Shaping a minibinder for a tRNA 5-hydroxyuridine methyltransferase

The target is a tRNA 5-hydroxyuridine methyltransferase from Eubacteriales, possibly a single domain of the protein.

Target sequence: MNITNDLVTEYINHRYQPVNDRLDQLRQLGEQDNVPIILKETETFLNMVLALKRPQKILEVGTAIGYSSLYFAERCQKAEIYTIEKNEYAVNSARHNIAAAGLEHRIHSLFGDGQEQIEKLRDQGVDGFDFVFIDAAKSHYKRFFDAAITICEKNALIVSDNILQRAMTASDKYDTNGKHRTNIKKMREYVDYIVNDRTLDTSLMSIGDGIAVSIYRG

Its site includes a helix end and adjoining loop around Q32, D33 and N34, and a helical face bearing E88, Y89, N92, S93 and H96. The loop from A137 to H140 and a patch around K179 and T182 complete it.

The binder has 89 residues and meets this site mainly through helix 1, the following loop and helix 4.

Starting binder: MTPEENKAFRQEIALLFEYHANFDDENIDAQQAEAMAELRGILARYKDANPEIAELLRRLNRIGPGDHEGFDRLISALGRFLFRIRMAS

Predicted structure:
Amino acid sequence: MNITNDLVTEYINHRYQPVNDRLDQLRQLGEQDNVPIILKETETFLNMVLALKRPQKILEVGTAIGYSSLYFAERCQKAEIYTIEKNEYAVNSARHNIAAAGLEHRIHSLFGDGQEQIEKLRDQGVDGFDFVFIDAAKSHYKRFFDAAITICEKNALIVSDNILQRAMTASDKYDTNGKHRTNIKKMREYVDYIVNDRTLDTSLMSIGDGIAVSIYRG
Amino acid sequence: MTPEENKAFRQEIALLFEYHANFDDENIDAQQAEAMAELRGILARYKDANPEIAELLRRLNRIGPGDHEGFDRLISALGRFLFRIRMAS
């Protein structure tokens, strides 16, 4: 269910154009399999952000089947992408898709917990990230964020996707069966943190399923 | 397993994997109990379609309610199986 008016969303999404045929086909397959893929609205927003930021080193927490990783690689031809996935089906699917695209040299697929894998990167001296995309387990955004900023450069953009959770973050009434209480609580805590932290310049937007963009000022 | 059964099974398991990814230490016992009940229902419906599904169901039934590591290992095995049947489809 869309956060915005369904007719408005439909109107905008009729103008959506995929980056290429490979990504278009991958989106269709993922949607058929109920695999999480960024919304078309989110991708459309990211088109503008990436064109302006021109990131060189991208950290993604939540690879899924690799759609966003491939998308970043296609939009940012010079970027190195480090993407982390904990689910074994998802990471194997992503690695297959990355290999089929011939992009293993620029997309580094890491299997494991988001926090642990970021800490491993830091211990190996891999840092200087100028763009972070968090789109993973909703109850864990704060710990993924905290780990990520330790390897970011000043003025990195940290994008948190799906922060509204089908509007449940805004109101408990949208959690009709009560199954999302922890995710809602944790996301509200995360959002309060990033909007109030003095090292961050955060904007919240009702695009797709809600997006937060934080500029890390240090 | 028919192509239709393969696709339907993968669609149901994908939703379970998303739920598992959101497990939280504060609620893990209740979350695991719910996920195990849901997975048991899914595996039972497809057990005759593939003998590996029947085996996964037997493994699931041996996992105690507080055995979080055992459940995580089952999810990993299910993930490897799901990837194999996806590649075969």
């Amino acid at each position: 269910m869309n956060i915005t008016n369904d007719l408005v969303t439909e109107y905008i999404n009729h103008r959506y154009q995929p980056v290429n045929d490979r990504l278009d086909q991958l989106r269709q397959l993922g949607e058929q399999d109920n695999v999480p893929i960024i919304l078309k609205e989110t991708e459309t927003f990211l088109n503008m952000v990436l064109a302006l930021k021109r990131p060189q080193k991208i950290l993604e927490v939540g690879t899924a089947i690799g759609y966003s990783s491939l998308y970043f690689a296609e939009r940012c031809q010079k970027a190195e992408i480090y993407t982390i996935e904990k689910n074994e089906y998802a990471v194997n699917s992503a690695r297959h898709n990355i290999a089929a695209a011939g992009l293993e040299h620029r997309i580094h697929s890491l299997f494991g917990d988001g926090q642990e894998q970021i800490e491993k990167l830091r211990d190996q001296g891999v840092d200087g990230f100028d763009f972070v995309f968090i789109d993973a387990a909703k109850s864990h955004y704060k710990r993924f964020f905290d780990a990520a900023i330790t390897i970011c450069e000043k003025n990195a953009l940290i994008v948190s996707d799906n922060i509204l959770q089908r509007a449940m973050t805004a109101s408990d009434k949208y959690d009709t069966n009560g199954k999302h209480r922890t995710n809602i609580k944790k996301m509200r805590e995360y959002v309060d943190y990033i909007v109030n932290d003095r090292t961050l310049d955060t904007s919240l937007m009702s695009i797709g399923d809600g997006i937060a963009v934080s500029i890390y000022r240090g | 397993m028919t192509p239709e059964e393969n696709k339907a099974f993968r669609q149901e398991i994908a939703l379970l994997f998303e739920y598992h990814a959101n497990f939280d230490d504060e609620n893990i016992d209740a979350q695991q109990a719910e996920a195990m009940a849901e997975l048991r229902g899914i595996l039972a419906r497809y057990k005759d379609a593939n003998p590996e599904i029947a085996e996964l169901l037997r493994r699931l039934n041996r996992i105690g309610p507080g055995d979080h590591e055992g459940f995580d290992r089952l999810i990993s095995a299910l993930g490897r199986f799901l990837f194999r049947i996806r590649m075969a489809s």

Every structure and outcome here comes from computer prediction, with nothing measured in the laboratory. Each step makes two substitutions in the running best, initially the starting binder, and is compared with it.

What does R10E/F23M do? It is predicted to diminish binding sharply. Binder R10, in helix 1, forms a salt bridge with target D33, whereas glutamate puts a negative charge beside that aspartate. Binder Q11 also loses its contact with D33. In the loop, M23 keeps the backbone hydrogen bond that F23 makes to target H140. Charge repulsion is the likelier cause, though the two effects cannot be separated.

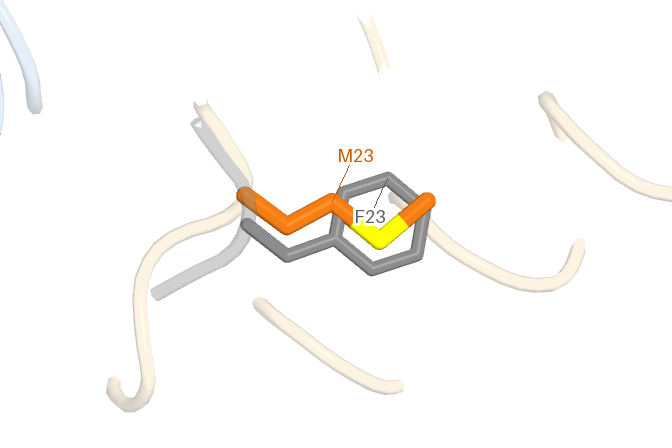
F23M is shown with the old side chain in gray and the new in orange; target residues, blue in these close-ups, are too distant to appear here. Here and below, any dashes link polar atoms that lie close in one sampled model; the text goes by what most predictions agree on, which may be fewer bonds.

How does K7E/E34R fare? The modelled interface deteriorates. Binder position 7, in helix 1, only grazes target Q32 with either side chain. In helix 2, binder E34 has a salt bridge to target K179, and arginine replaces it with two neighboring positive charges, a plausible source of the loss.

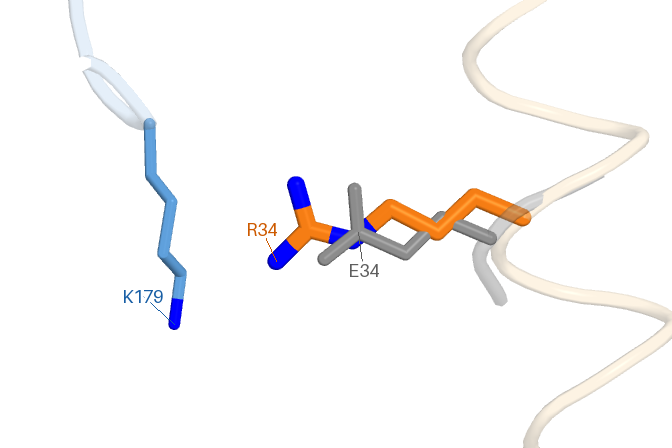
E34R is shown beside target K179.

What follows from F23Y/R86M? This variant is a poorer predicted binder. Y23 lacks the backbone hydrogen bond to target H140, and binder N22 loses its contact with target A137 and its backbone bond to S139. In helix 4, M86 rests against target Y89 as arginine does. Binder D24 gains a hydrogen bond to target T182, but this apparently cannot offset the looser hold on the target loop.

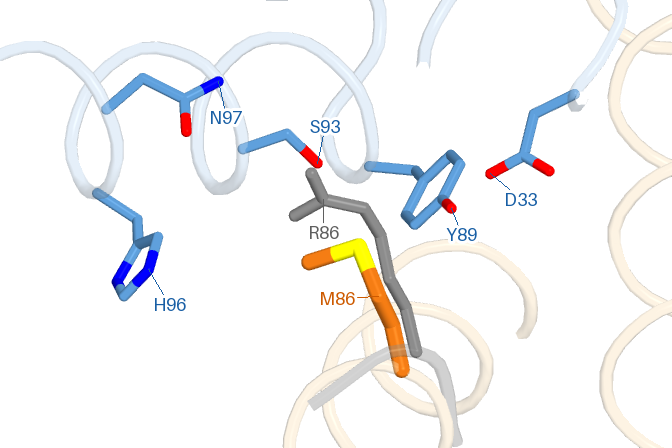
R86M is shown with target D33, Y89, S93, H96 and N97.

Where does Q11I/E34H lead? Predicted binding is essentially unchanged, and the starting binder remains the running best. Binder Q11, in helix 1, hydrogen-bonds to the backbone of target Q32 and lies against D33 and N34, while isoleucine only brushes the latter two. H34 has no lasting target contact. Neither that hydrogen bond nor the K179 salt bridge seems indispensable, which suggests that R34 may have cost more through repulsion than through the missing bridge.

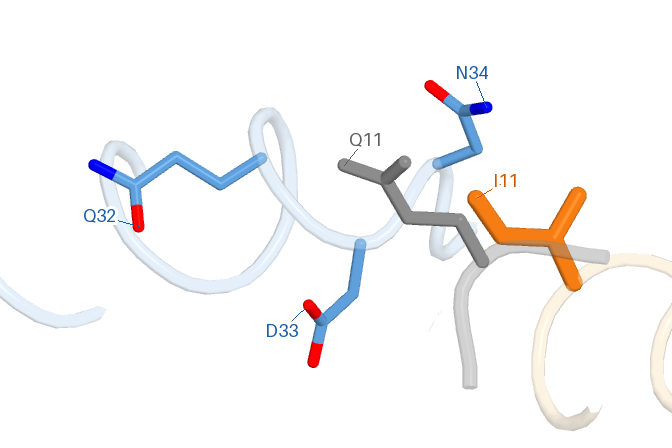
Q11I is shown with target Q32, D33 and N34.

What happens with Q11S/F83Y? The pair is predicted to diminish binding. S11 trades glutamine's contacts for a hydrogen bond to target N34. Binder F83, in helix 4, lies across target Y89, N92, S93 and H96, and tyrosine keeps all but H96. Its added hydroxyl may fit this face less well, although serine could share the blame.

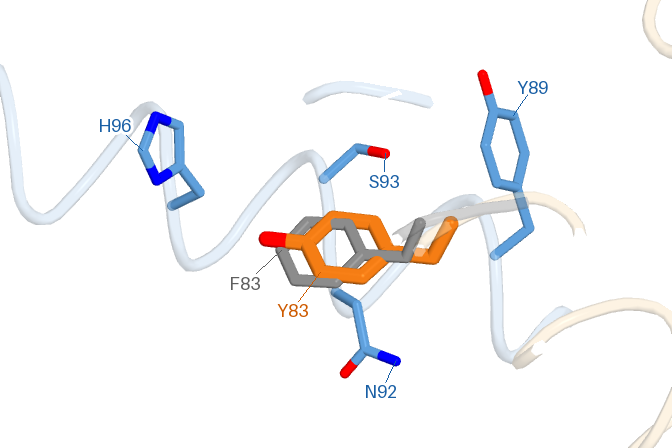
F83Y is shown against target Y89, N92, S93 and H96.

What is the effect of K7H/L82W? The modelled interface deteriorates badly. H7 settles against target Q32 and hydrogen-bonds to its backbone. In helix 4, binder L82 touches target Y89, and the larger tryptophan also reaches D33 and V35. However, binder F83 loses its contact with Y89. The bulky ring may disturb its neighbor's fit, a reminder that added contacts need not help.

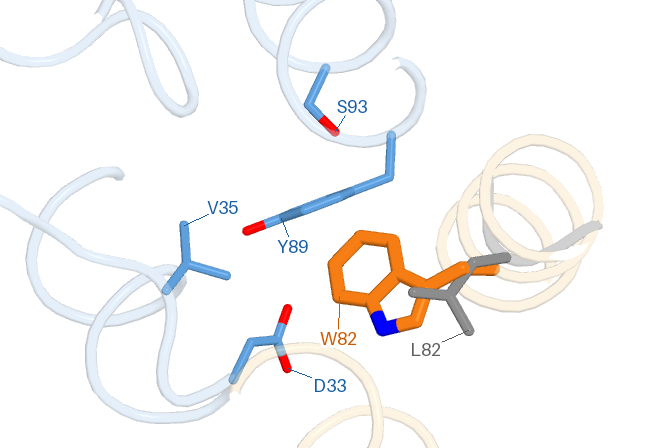
L82W is shown with target D33, V35, Y89 and S93.

How does L82V/F83H compare? It is a far poorer predicted binder. The original pair covers target Y89 and the helical face beside it, but the variant cannot be placed reliably on the target, so its contacts are unknown. A shorter side chain and a more polar ring plausibly weaken this hydrophobic patch.

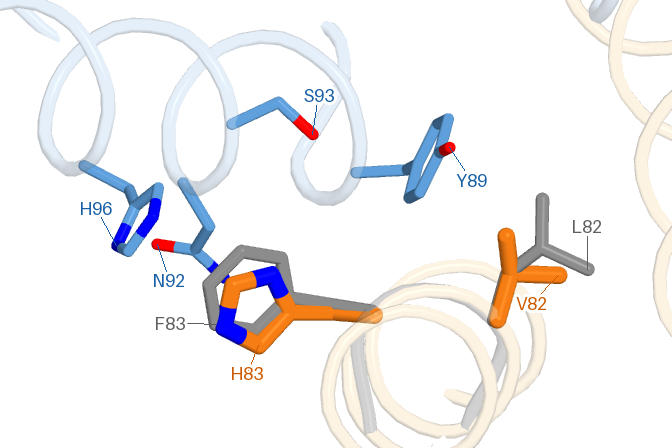
L82V/F83H is laid onto the earlier design's pose, beside target Y89, N92, S93 and H96.

What comes of Q11E/G79A? Predicted binding is greatly diminished. E11 exchanges glutamine's contacts for a hydrogen bond to target N34. In helix 4, binder G79 skims target Y89, while alanine presses against both E88 and Y89. Binder K7 and A21 also gain hydrogen bonds, to target Q32 and H140 respectively. These gains do not explain the loss, though a new negative charge near target D33 or crowding by the methyl group might.

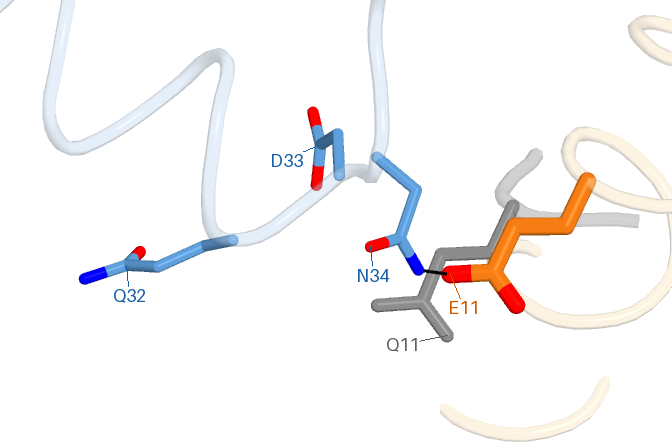
Q11E is shown with target Q32, D33 and N34.

And what about A14S/F17M, both in helix 1? The modelled interface deteriorates markedly. Binder A14 touches target N34, whereas serine makes only faint contact with Y89. Binder F17 lies against target N87 and Y89, which methionine hardly reaches. Losing the broad ring while making its neighbor more polar probably leaves Y89 less well covered.

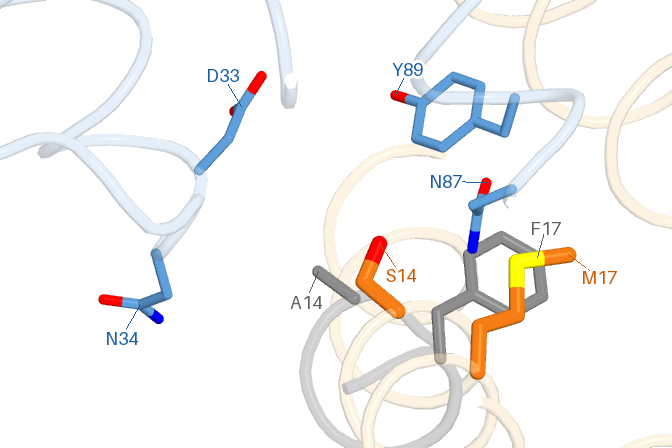
A14S/F17M is shown with target D33, N34, N87 and Y89.

What does Q11Y/M87N bring? The result is a much poorer predicted binder. Of glutamine's partners, Y11 retains only target N34, although binder K7 gains a hydrogen bond to the backbone of Q32. Binder M87, in helix 4, leans on target H96, and the shorter, polar asparagine finds no stable partner. Losing that nonpolar contact may matter, as may the bulk at position 11.

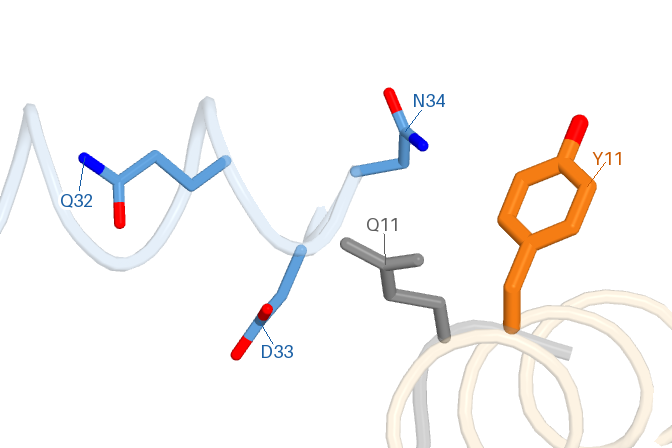
Q11Y is shown with target Q32, D33 and N34.

How does L15F/R86Y turn out? It is predicted to diminish binding. In helix 1, binder L15 just reaches target N34, while phenylalanine has no consistent contact. Y86 preserves arginine's contact with target Y89. Elsewhere, binder A21 gains a backbone bond to target H140, but Q11 loses its hold on Q32 and D33. Q11I gave up similar contacts without a net cost, so the cause is unclear.

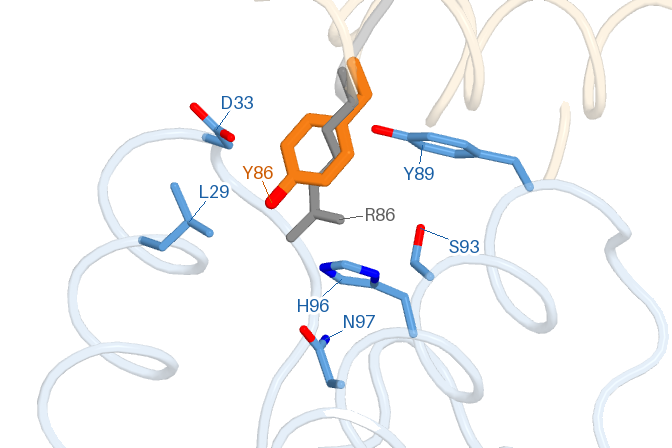
R86Y is shown with target L29, D33, Y89, S93, H96 and N97.

What changes with A14V/M36E? The modelled interface improves, and this variant becomes the running best. Where alanine touches target N34, binder V14 rests against Y89. Position 36, in the binder's helix 2, has no persistent target contact before or after. Extra nonpolar surface against the tyrosine ring is a reasonable explanation, consistent with the earlier serine result, though an indirect effect of E36 is possible.

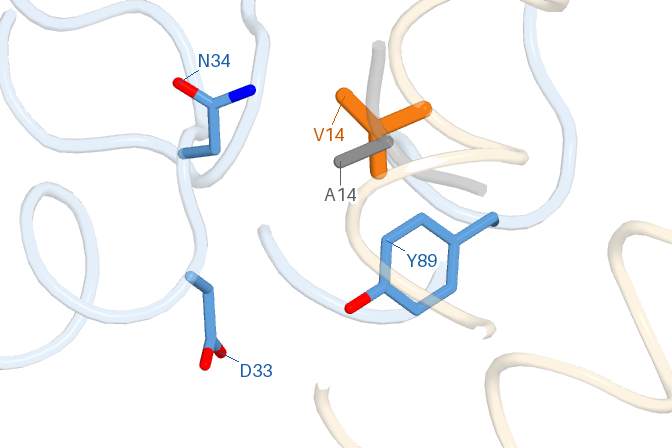
A14V is shown with target D33, N34 and Y89.

What does adding K7R/N22E do? It is predicted to boost binding, and both substitutions are carried forward. In the running best, binder K7 lies against target Q32, while arginine only skims Q32 and D33. In helix 1, E22 keeps asparagine's contact with target A137 and its hydrogen bonds to K138 and S139, and now also nestles against K138. A longer, negatively charged side chain plausibly suits this lysine-bearing loop, although no salt bridge appears.

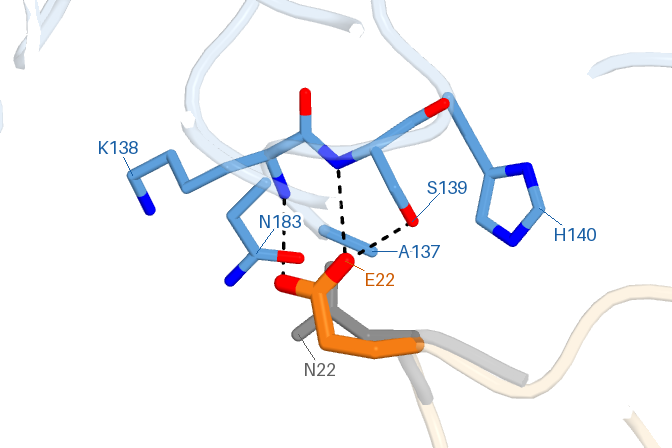
N22E is shown with target A137, K138, S139, H140 and N183.

How does R7L/A21K perform? It is a better predicted binder and takes over as the running best. L7 turns arginine's glancing contacts into close ones with target Q32 and D33. Binder A21, in helix 1, scarcely reaches target A137 and H140, whereas lysine extends to form a salt bridge with E85 and lies along N87. The snugger fit and the new charge pair could both contribute.

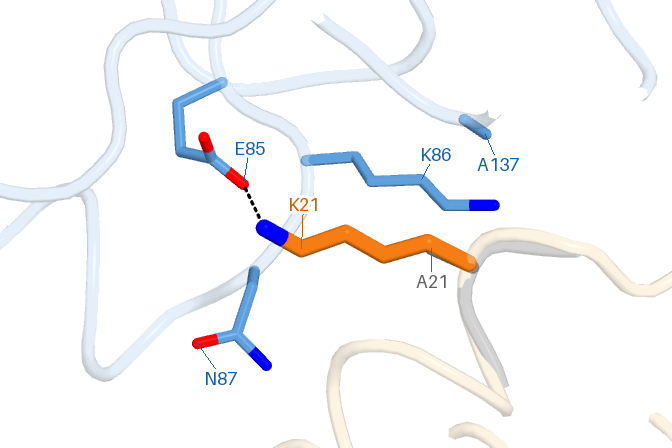
A21K is shown with target E85, K86, N87 and A137.

What results from L7M/E22R? The modelled interface deteriorates steeply, so neither substitution is kept. M7 has only a light touch on target Q32. In the running best, binder E22 contacts target A137, K138 and N183 and hydrogen-bonds to the loop. Arginine keeps just the A137 contact and a backbone bond to S139. The lost bonds and a positive charge near K138 probably both hurt.

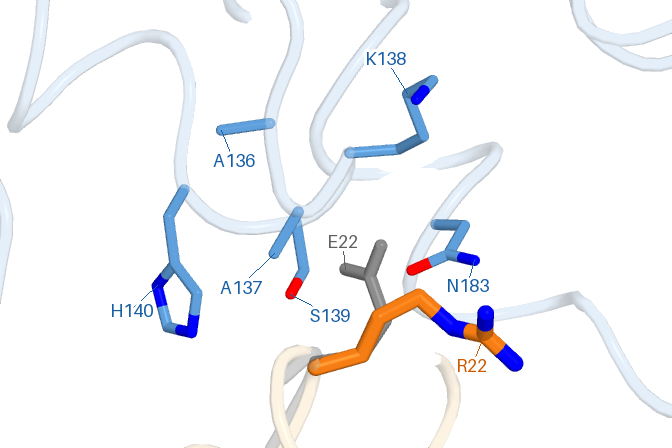
E22R is shown with target A136, A137, K138, S139, H140 and N183.

The overall best design carries K7L/A14V/A21K/N22E/M36E. It is a far better predicted binder than the start, and its interface is modelled with confidence.

Final binder: MTPEENLAFRQEIVLLFEYHKEFDDENIDAQQAEAEAELRGILARYKDANPEIAELLRRLNRIGPGDHEGFDRLISALGRFLFRIRMAS

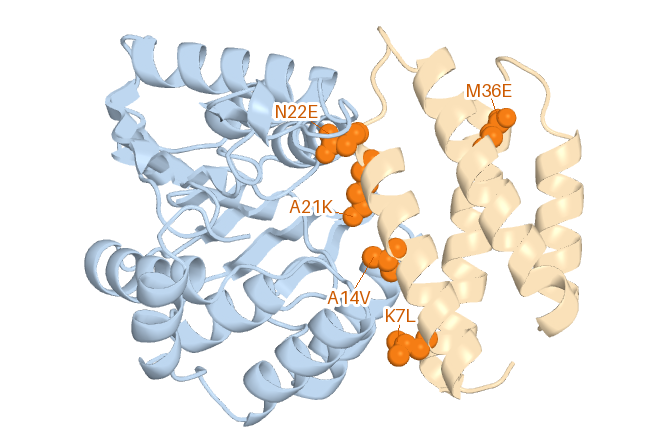
The final complex is shown with the target in pale blue, the binder in pale orange and the side chains that differ from the start as orange spheres.

What does this target want from a binder? With every substitution made in a pair, preferences at single positions remain inferences. The predictions favor nonpolar cover around target Y89, supplied by binder V14, F17, L82 and F83, with F83 and M87 reaching H96. At target Q32 and D33 they favor leucine at binder position 7, with Q11 alongside, though isoleucine appears tolerable there.

The predictions also favor complementary charges around this patch. In the final model, binder R10 and R86 pair with target D33, K21 with E85 and R80 with E88. Binder E22 hydrogen-bonds to target K138 and S139, and the backbone of binder F23 to H140.

They disfavor like charges near target D33, K138 or K179, smaller or more polar side chains in the nonpolar patch, and added bulk at binder positions 79 and 82.